# Substitutions in a nanobody against a halobacterial output domain

The binder covers a patch of the halobacterial output domain-containing protein from Haloarcula where short helices and loops meet the edge of a β-strand. This surface mixes acidic and hydrophobic side chains. The binder is a 123-residue nanobody, numbered sequentially along its chain rather than by an antibody scheme.

Target sequence: MSGTEDGGEVVDSVTEPYESITEVLVRAVSTASDCDPIDLPPLAETVDADVLEALFPAPDSDLTVSFEFAGMDIVLQSPATVYVQRVSLPE

Starting nanobody: QVQLQESGGGLVQAGDSLRLSCAASGRTSSINIMGWFRQAPGKEREFVAASGSVRYYPDSVKGRFTISRNNAKNTVYLQMNSLKPEDTAVYYCVASEDRNPRLFLENPESGYWGQGTQVTVSS

At the start, the binder's CDR2 runs alongside the target strand around T64, while CDR3 reaches target D48, V51, A54, L55 and L63. Every structure and every effect on binding described here is computed, not measured. Each variant is made from the best design so far and compared with it.

## S53R

S53R, in CDR2, is predicted to stabilize the complex. The binder's serine only grazes target V51. Arginine reaches further, hydrogen bonding to the backbone of target A44 and E45, packing against V47 and forming a salt bridge with D48. The gain probably comes from a long side chain whose charged tip suits both backbone carbonyls and a carboxylate. R53 is carried forward.

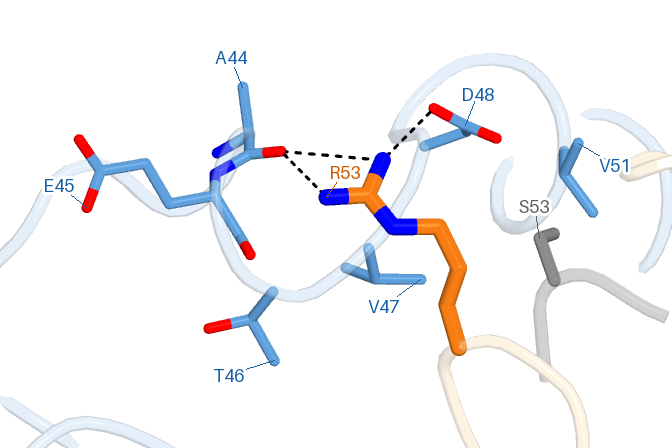
S53R, with the old side chain in gray, the new one in orange and target residues A44 through D48 and V51 in blue. Each close-up shows one of several predicted models, with close polar atoms joined by dashes; some don't hold up in repeat predictions, and the text doesn't count them.

## R55S

R55S is predicted to destabilize the complex severely. In CDR2, the binder's R55 pairs its backbone with target S66, packs against that residue and forms a salt bridge with E68. The serine variant yields no reliable binding arrangement, so its contacts cannot be read. Serine is presumably too short to replace the side-chain interactions, and R55 stays.

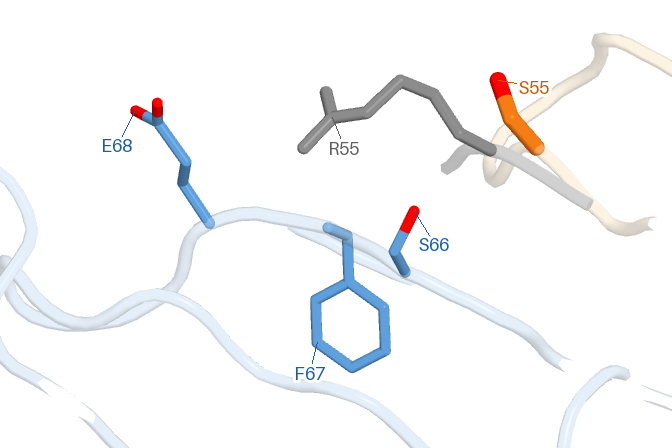
R55S beside target S66, F67 and E68.

## R55V+P58N

Together, R55V and P58N are predicted to destabilize the complex greatly. Again, the binder cannot be placed with confidence. Valine cannot reproduce the salt bridge to target E68, and replacing P58, which only brushes target D62, may loosen the CDR2 backbone. The two effects cannot be separated, and neither substitution is kept.

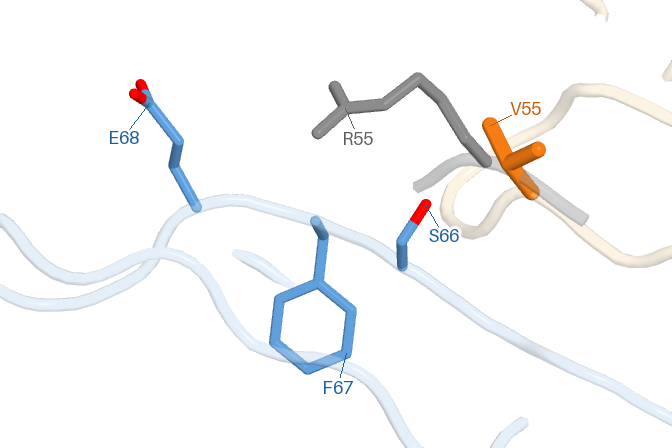
R55V beside target S66, F67 and E68.

## Y57M+D59Q

The CDR2 pair Y57M+D59Q is predicted to stabilize the complex. M57 keeps the backbone pairing with target T64 and adds a further hydrogen bond to it. Q59 keeps the backbone pairing with target D62 and the hydrogen bond to Q77, and now packs against T64 and Q77 as well. Nearby, the binder's framework residue K62 shifts from target Q77 toward T64 and V75.

The old D59 sits close to the like charge of target D62, so a neutral amide plausibly relieves repulsion. Neither substitution is tested alone, however, and the credit belongs to the pair. Both are carried forward.

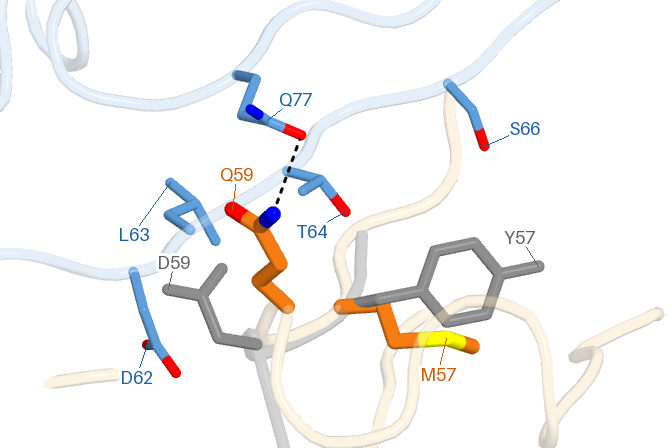
Y57M+D59Q with target D62, L63, T64, S66 and Q77.

## R99N

R99N, in CDR3, is predicted to destabilize the complex sharply. Arginine forms a salt bridge with target D48, whereas asparagine makes no lasting contact. The binder's R53 also loses its hold on target A44, E45 and V47. The cost may therefore reflect this wider disturbance more than the missing salt bridge itself. R99 is retained.

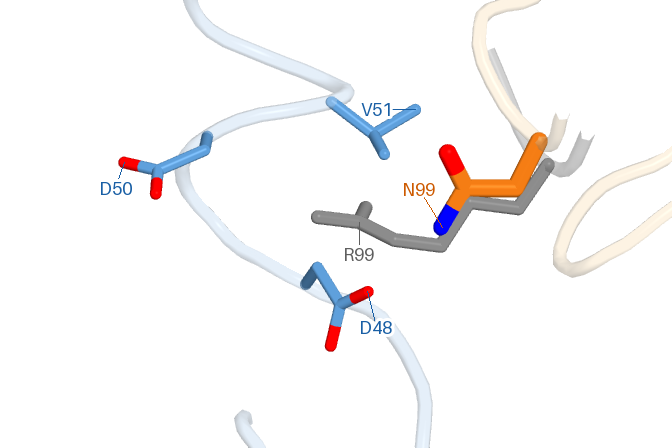
R99N near target D48, D50 and V51.

## R55K+M57Y

A large predicted destabilization follows R55K+M57Y. Both binder positions keep their backbone pairing, with target S66 and T64 respectively, but each loses an additional hydrogen bond to that same partner. New packing between the binder's Y56 and target L63 evidently does not compensate. The loss cannot be assigned to either substitution alone, and both are discarded.

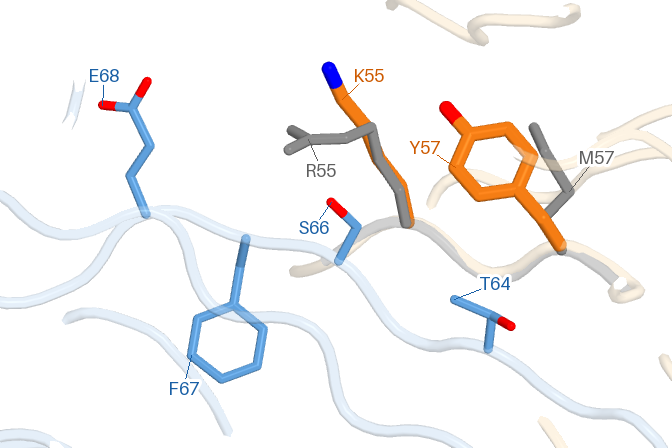
R55K+M57Y with target T64, S66, F67 and E68.

## R55E

R55E is predicted to destabilize the complex. Arginine's hydrogen bonds to target S66 disappear, including the backbone pairing, and glutamate merely skims T64, V65 and S66. The binder's R53 also slips from target A44, E45 and V47 toward V51. A negative charge near target E68 probably discourages the strands from pairing, so the best design so far keeps R55.

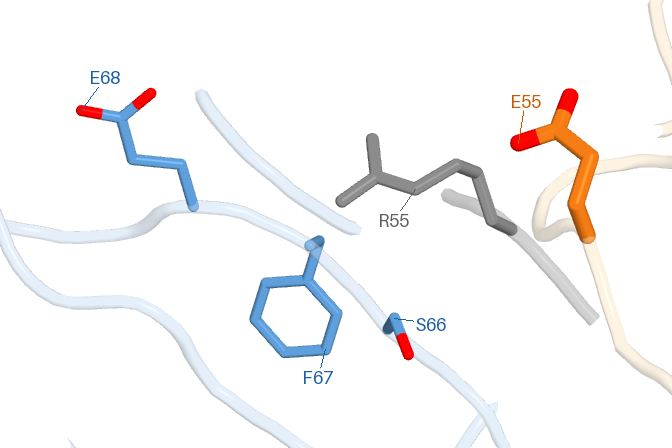
R55E beside target S66, F67 and E68.

## R102E

R102E, in CDR3, is predicted to stabilize the complex. Arginine donates a hydrogen bond to the backbone of target A54, while glutamate makes only light contact with A54 and L55. The contacts do not explain the gain, since a hydrogen bond is lost and the new charge matches that of the acidic target. E102 is carried forward.

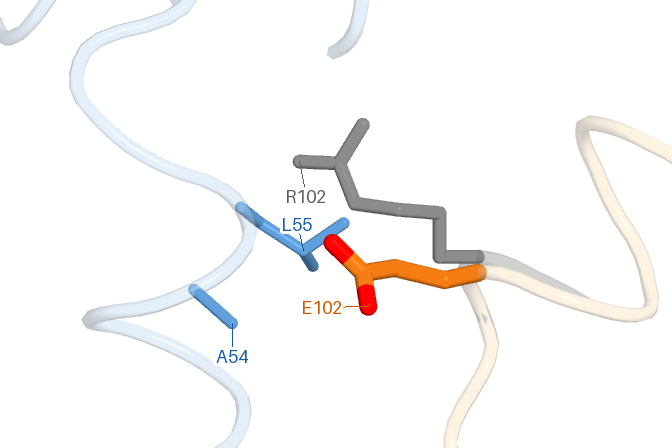
R102E next to target A54 and L55.

## L105W

With L105W, also in CDR3, the substitution is predicted to stabilize the complex. Leucine packs against target L63, whereas tryptophan spans both L55 and L63. Its broad ring probably buries more of the hydrophobic surface between helix and strand, enough to outweigh the loss of the additional hydrogen bond from the binder's M57 to target T64. W105 joins the best design so far.

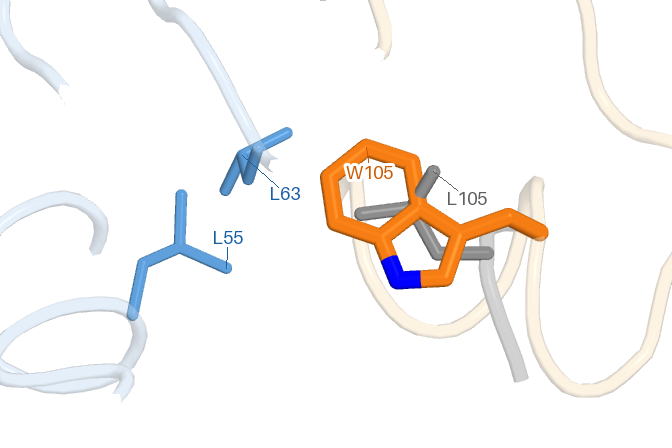
L105W with target L55 and L63.

## R55K

On its own, R55K is predicted to destabilize the complex. Lysine preserves the backbone pairing and packing with target S66, but not the salt bridge that R55 makes with E68 in the best design so far. The binder's R99 also loses a salt bridge it has by now formed with target D50. Positive charge alone seems insufficient at position 55, where arginine's reach and flat, multiply hydrogen-bonding tip may matter. R55 stays.

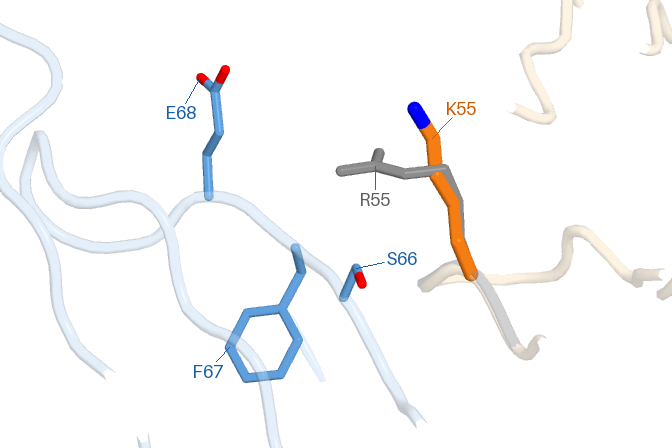
R55K beside target S66, F67 and E68.

## R99T

R99T leaves the predicted stability of the complex essentially unchanged. Arginine packs against target D48 and forms salt bridges with D48 and D50, while threonine has no persistent contact. The binder's R53 loses its own salt bridge to D48 as well.

These losses cost surprisingly little. Unlike R99N, which was made in an earlier design, R99T leaves R53 in contact with target A44, E45 and V47, and this may account for the difference. With no clear gain, R99 is kept.

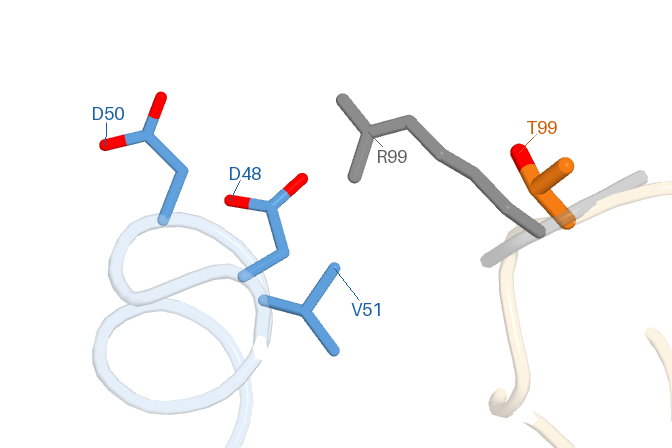
R99T near target D48, D50 and V51.

## R53L+V54L

R53L+V54L is predicted to destabilize the complex drastically. No dependable model of the bound variant emerges. Leucine at position 53 cannot supply arginine's hydrogen bonds to target A44 and E45 or its salt bridge to D48. The binder's V54 nestles against target V47, V65 and F67, where a larger leucine might not fit. Either substitution could be responsible, and neither is adopted.

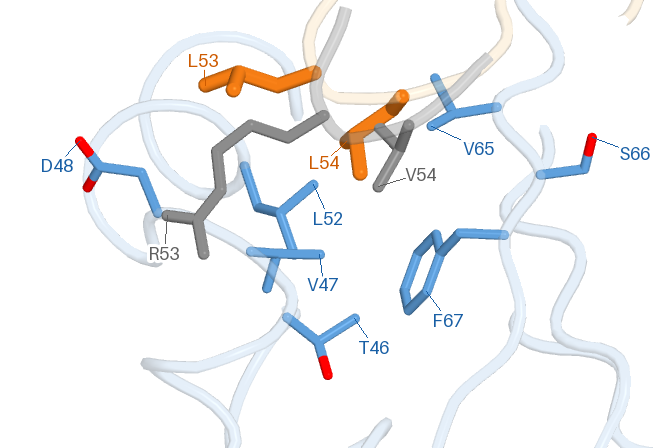
R53L+V54L with target residues including V47, D48, V65 and F67.

## P101I

P101I, in CDR3, is predicted to destabilize the complex strongly. Proline packs against target V51 and L55, but isoleucine retains only L55, and the binder's R99 loses its salt bridge to target D50. Both side chains are hydrophobic, so proline's compact ring and its restraint on the loop backbone are the likely advantages. P101 remains.

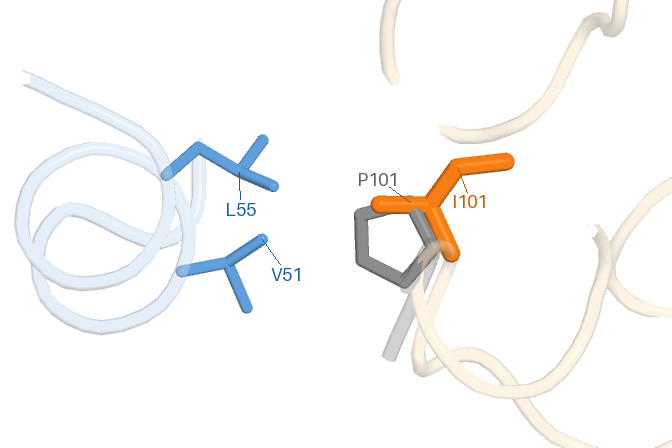
P101I with target V51 and L55.

## R55N

Substituting R55N is predicted to destabilize the complex. Asparagine maintains the backbone pairing with target S66 but neither packs against it nor reaches E68. The salt bridge from the binder's R99 to target D50 is lost too. As with lysine, backbone pairing without arginine's side chain appears not to be enough, and the variant is set aside.

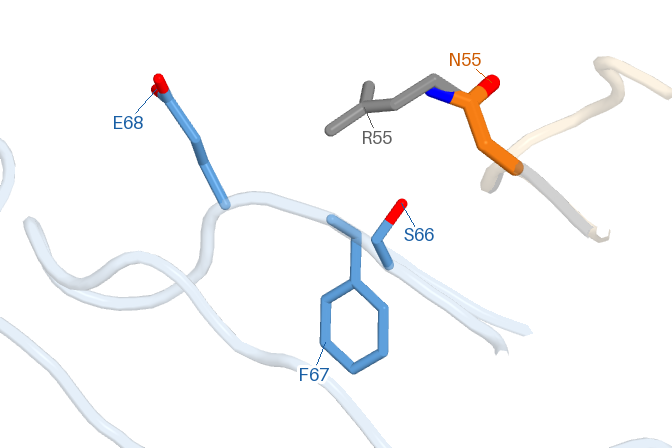
R55N beside target S66, F67 and E68.

## Q59D+E102I

The combination Q59D+E102I is predicted to destabilize the complex markedly. The direct contacts hardly change: D59 engages target D62 and T64 as glutamine does, and I102 packs against target L55 as glutamate does in the best design so far. Elsewhere, the binder's P101 loses L55 and its R99 loses D50, although R55 and K62 gain hydrogen bonds.

Renewed repulsion near target D62 and a displaced CDR3 are both plausible causes, but this variant cannot distinguish them. Q59 and E102 are retained.

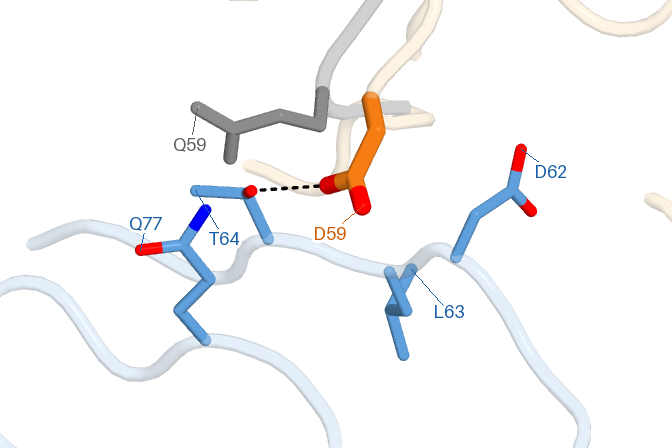
Q59D with target D62, L63, T64 and Q77.

## M57L+Q59Y

M57L+Q59Y is predicted to destabilize the complex. Both binder positions keep their backbone pairing, with target T64 and D62 respectively. Tyrosine at 59 gains packing against target Q77 but loses glutamine's hydrogen bond to T64, while the binder's R55 exchanges packing on target S66 for a hydrogen bond. The new side chains may fit the strand less well, though their separate effects are unknown. Neither is kept.

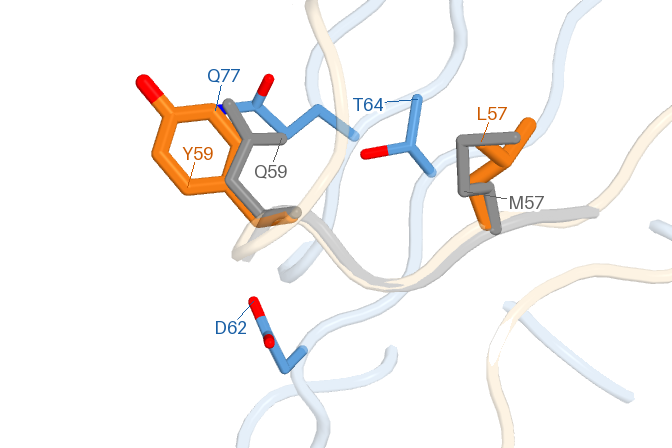
M57L+Q59Y with target D62, T64 and Q77.

## R53S

R53S is predicted to destabilize the complex substantially. Serine only brushes target T46 and V47, giving up arginine's hydrogen bonds to A44 and E45, its packing on V47 and its salt bridge to D48. The binder's R99 also loses target D50. This reversal of the first substitution indicates that R53 still matters after the other changes, and it stays.

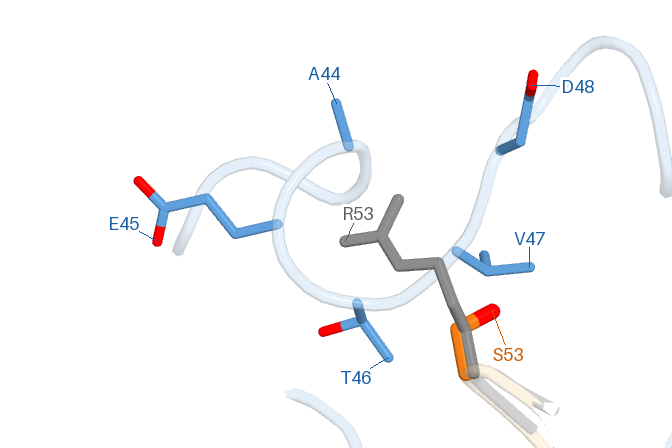
R53S with target A44, E45, T46, V47 and D48.

## The final design

The best design overall carries S53R+Y57M+D59Q+R102E+L105W. Its interface is modelled with confidence, and it is predicted to form a far more stable complex than the starting nanobody.

Final nanobody: QVQLQESGGGLVQAGDSLRLSCAASGRTSSINIMGWFRQAPGKEREFVAASGRVRYMPQSVKGRFTISRNNAKNTVYLQMNSLKPEDTAVYYCVASEDRNPELFWENPESGYWGQGTQVTVSS

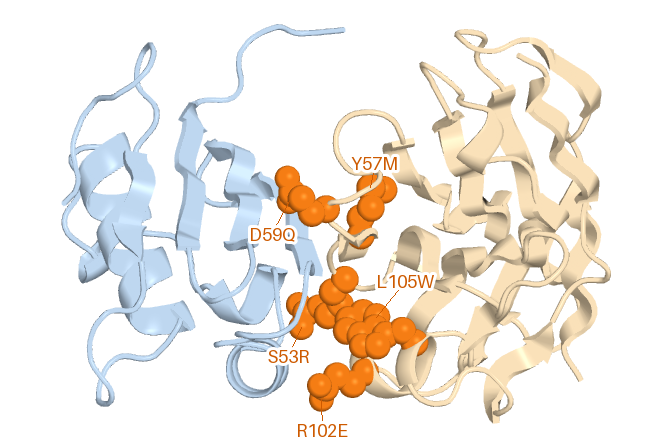
The whole final complex, with the target in pale blue, the binder in pale orange and the side chains that differ from the start as orange spheres.

## What this target wants from a binder

The predictions favor a CDR2 that pairs its backbone with target D62, T64 and S66, supported by arginine at binder positions 53 and 55. R53 reaches the backbone of target A44 and E45 and the carboxylate of D48, while R55 reaches E68. Every replacement tried at 55 fares worse, even lysine. Methionine at 57 and neutral glutamine at 59 are favored as a pair.

On the hydrophobic surface, the predictions favor compact P101 against target V51 and L55, and a large aromatic residue at 105 spanning target L55 and L63. The binder's V54 and Y56 add packing around target V65, although neither is varied alone.

Positive charge is not favored everywhere on this acidic target. Glutamate is preferred to arginine at binder position 102, and position 99 tolerates threonine, although asparagine there is costly in an earlier design. The predictions argue against shortening either CDR2 arginine, placing an acid at 55, replacing P101 with isoleucine and, less certainly, returning an acid to position 59 beside target D62.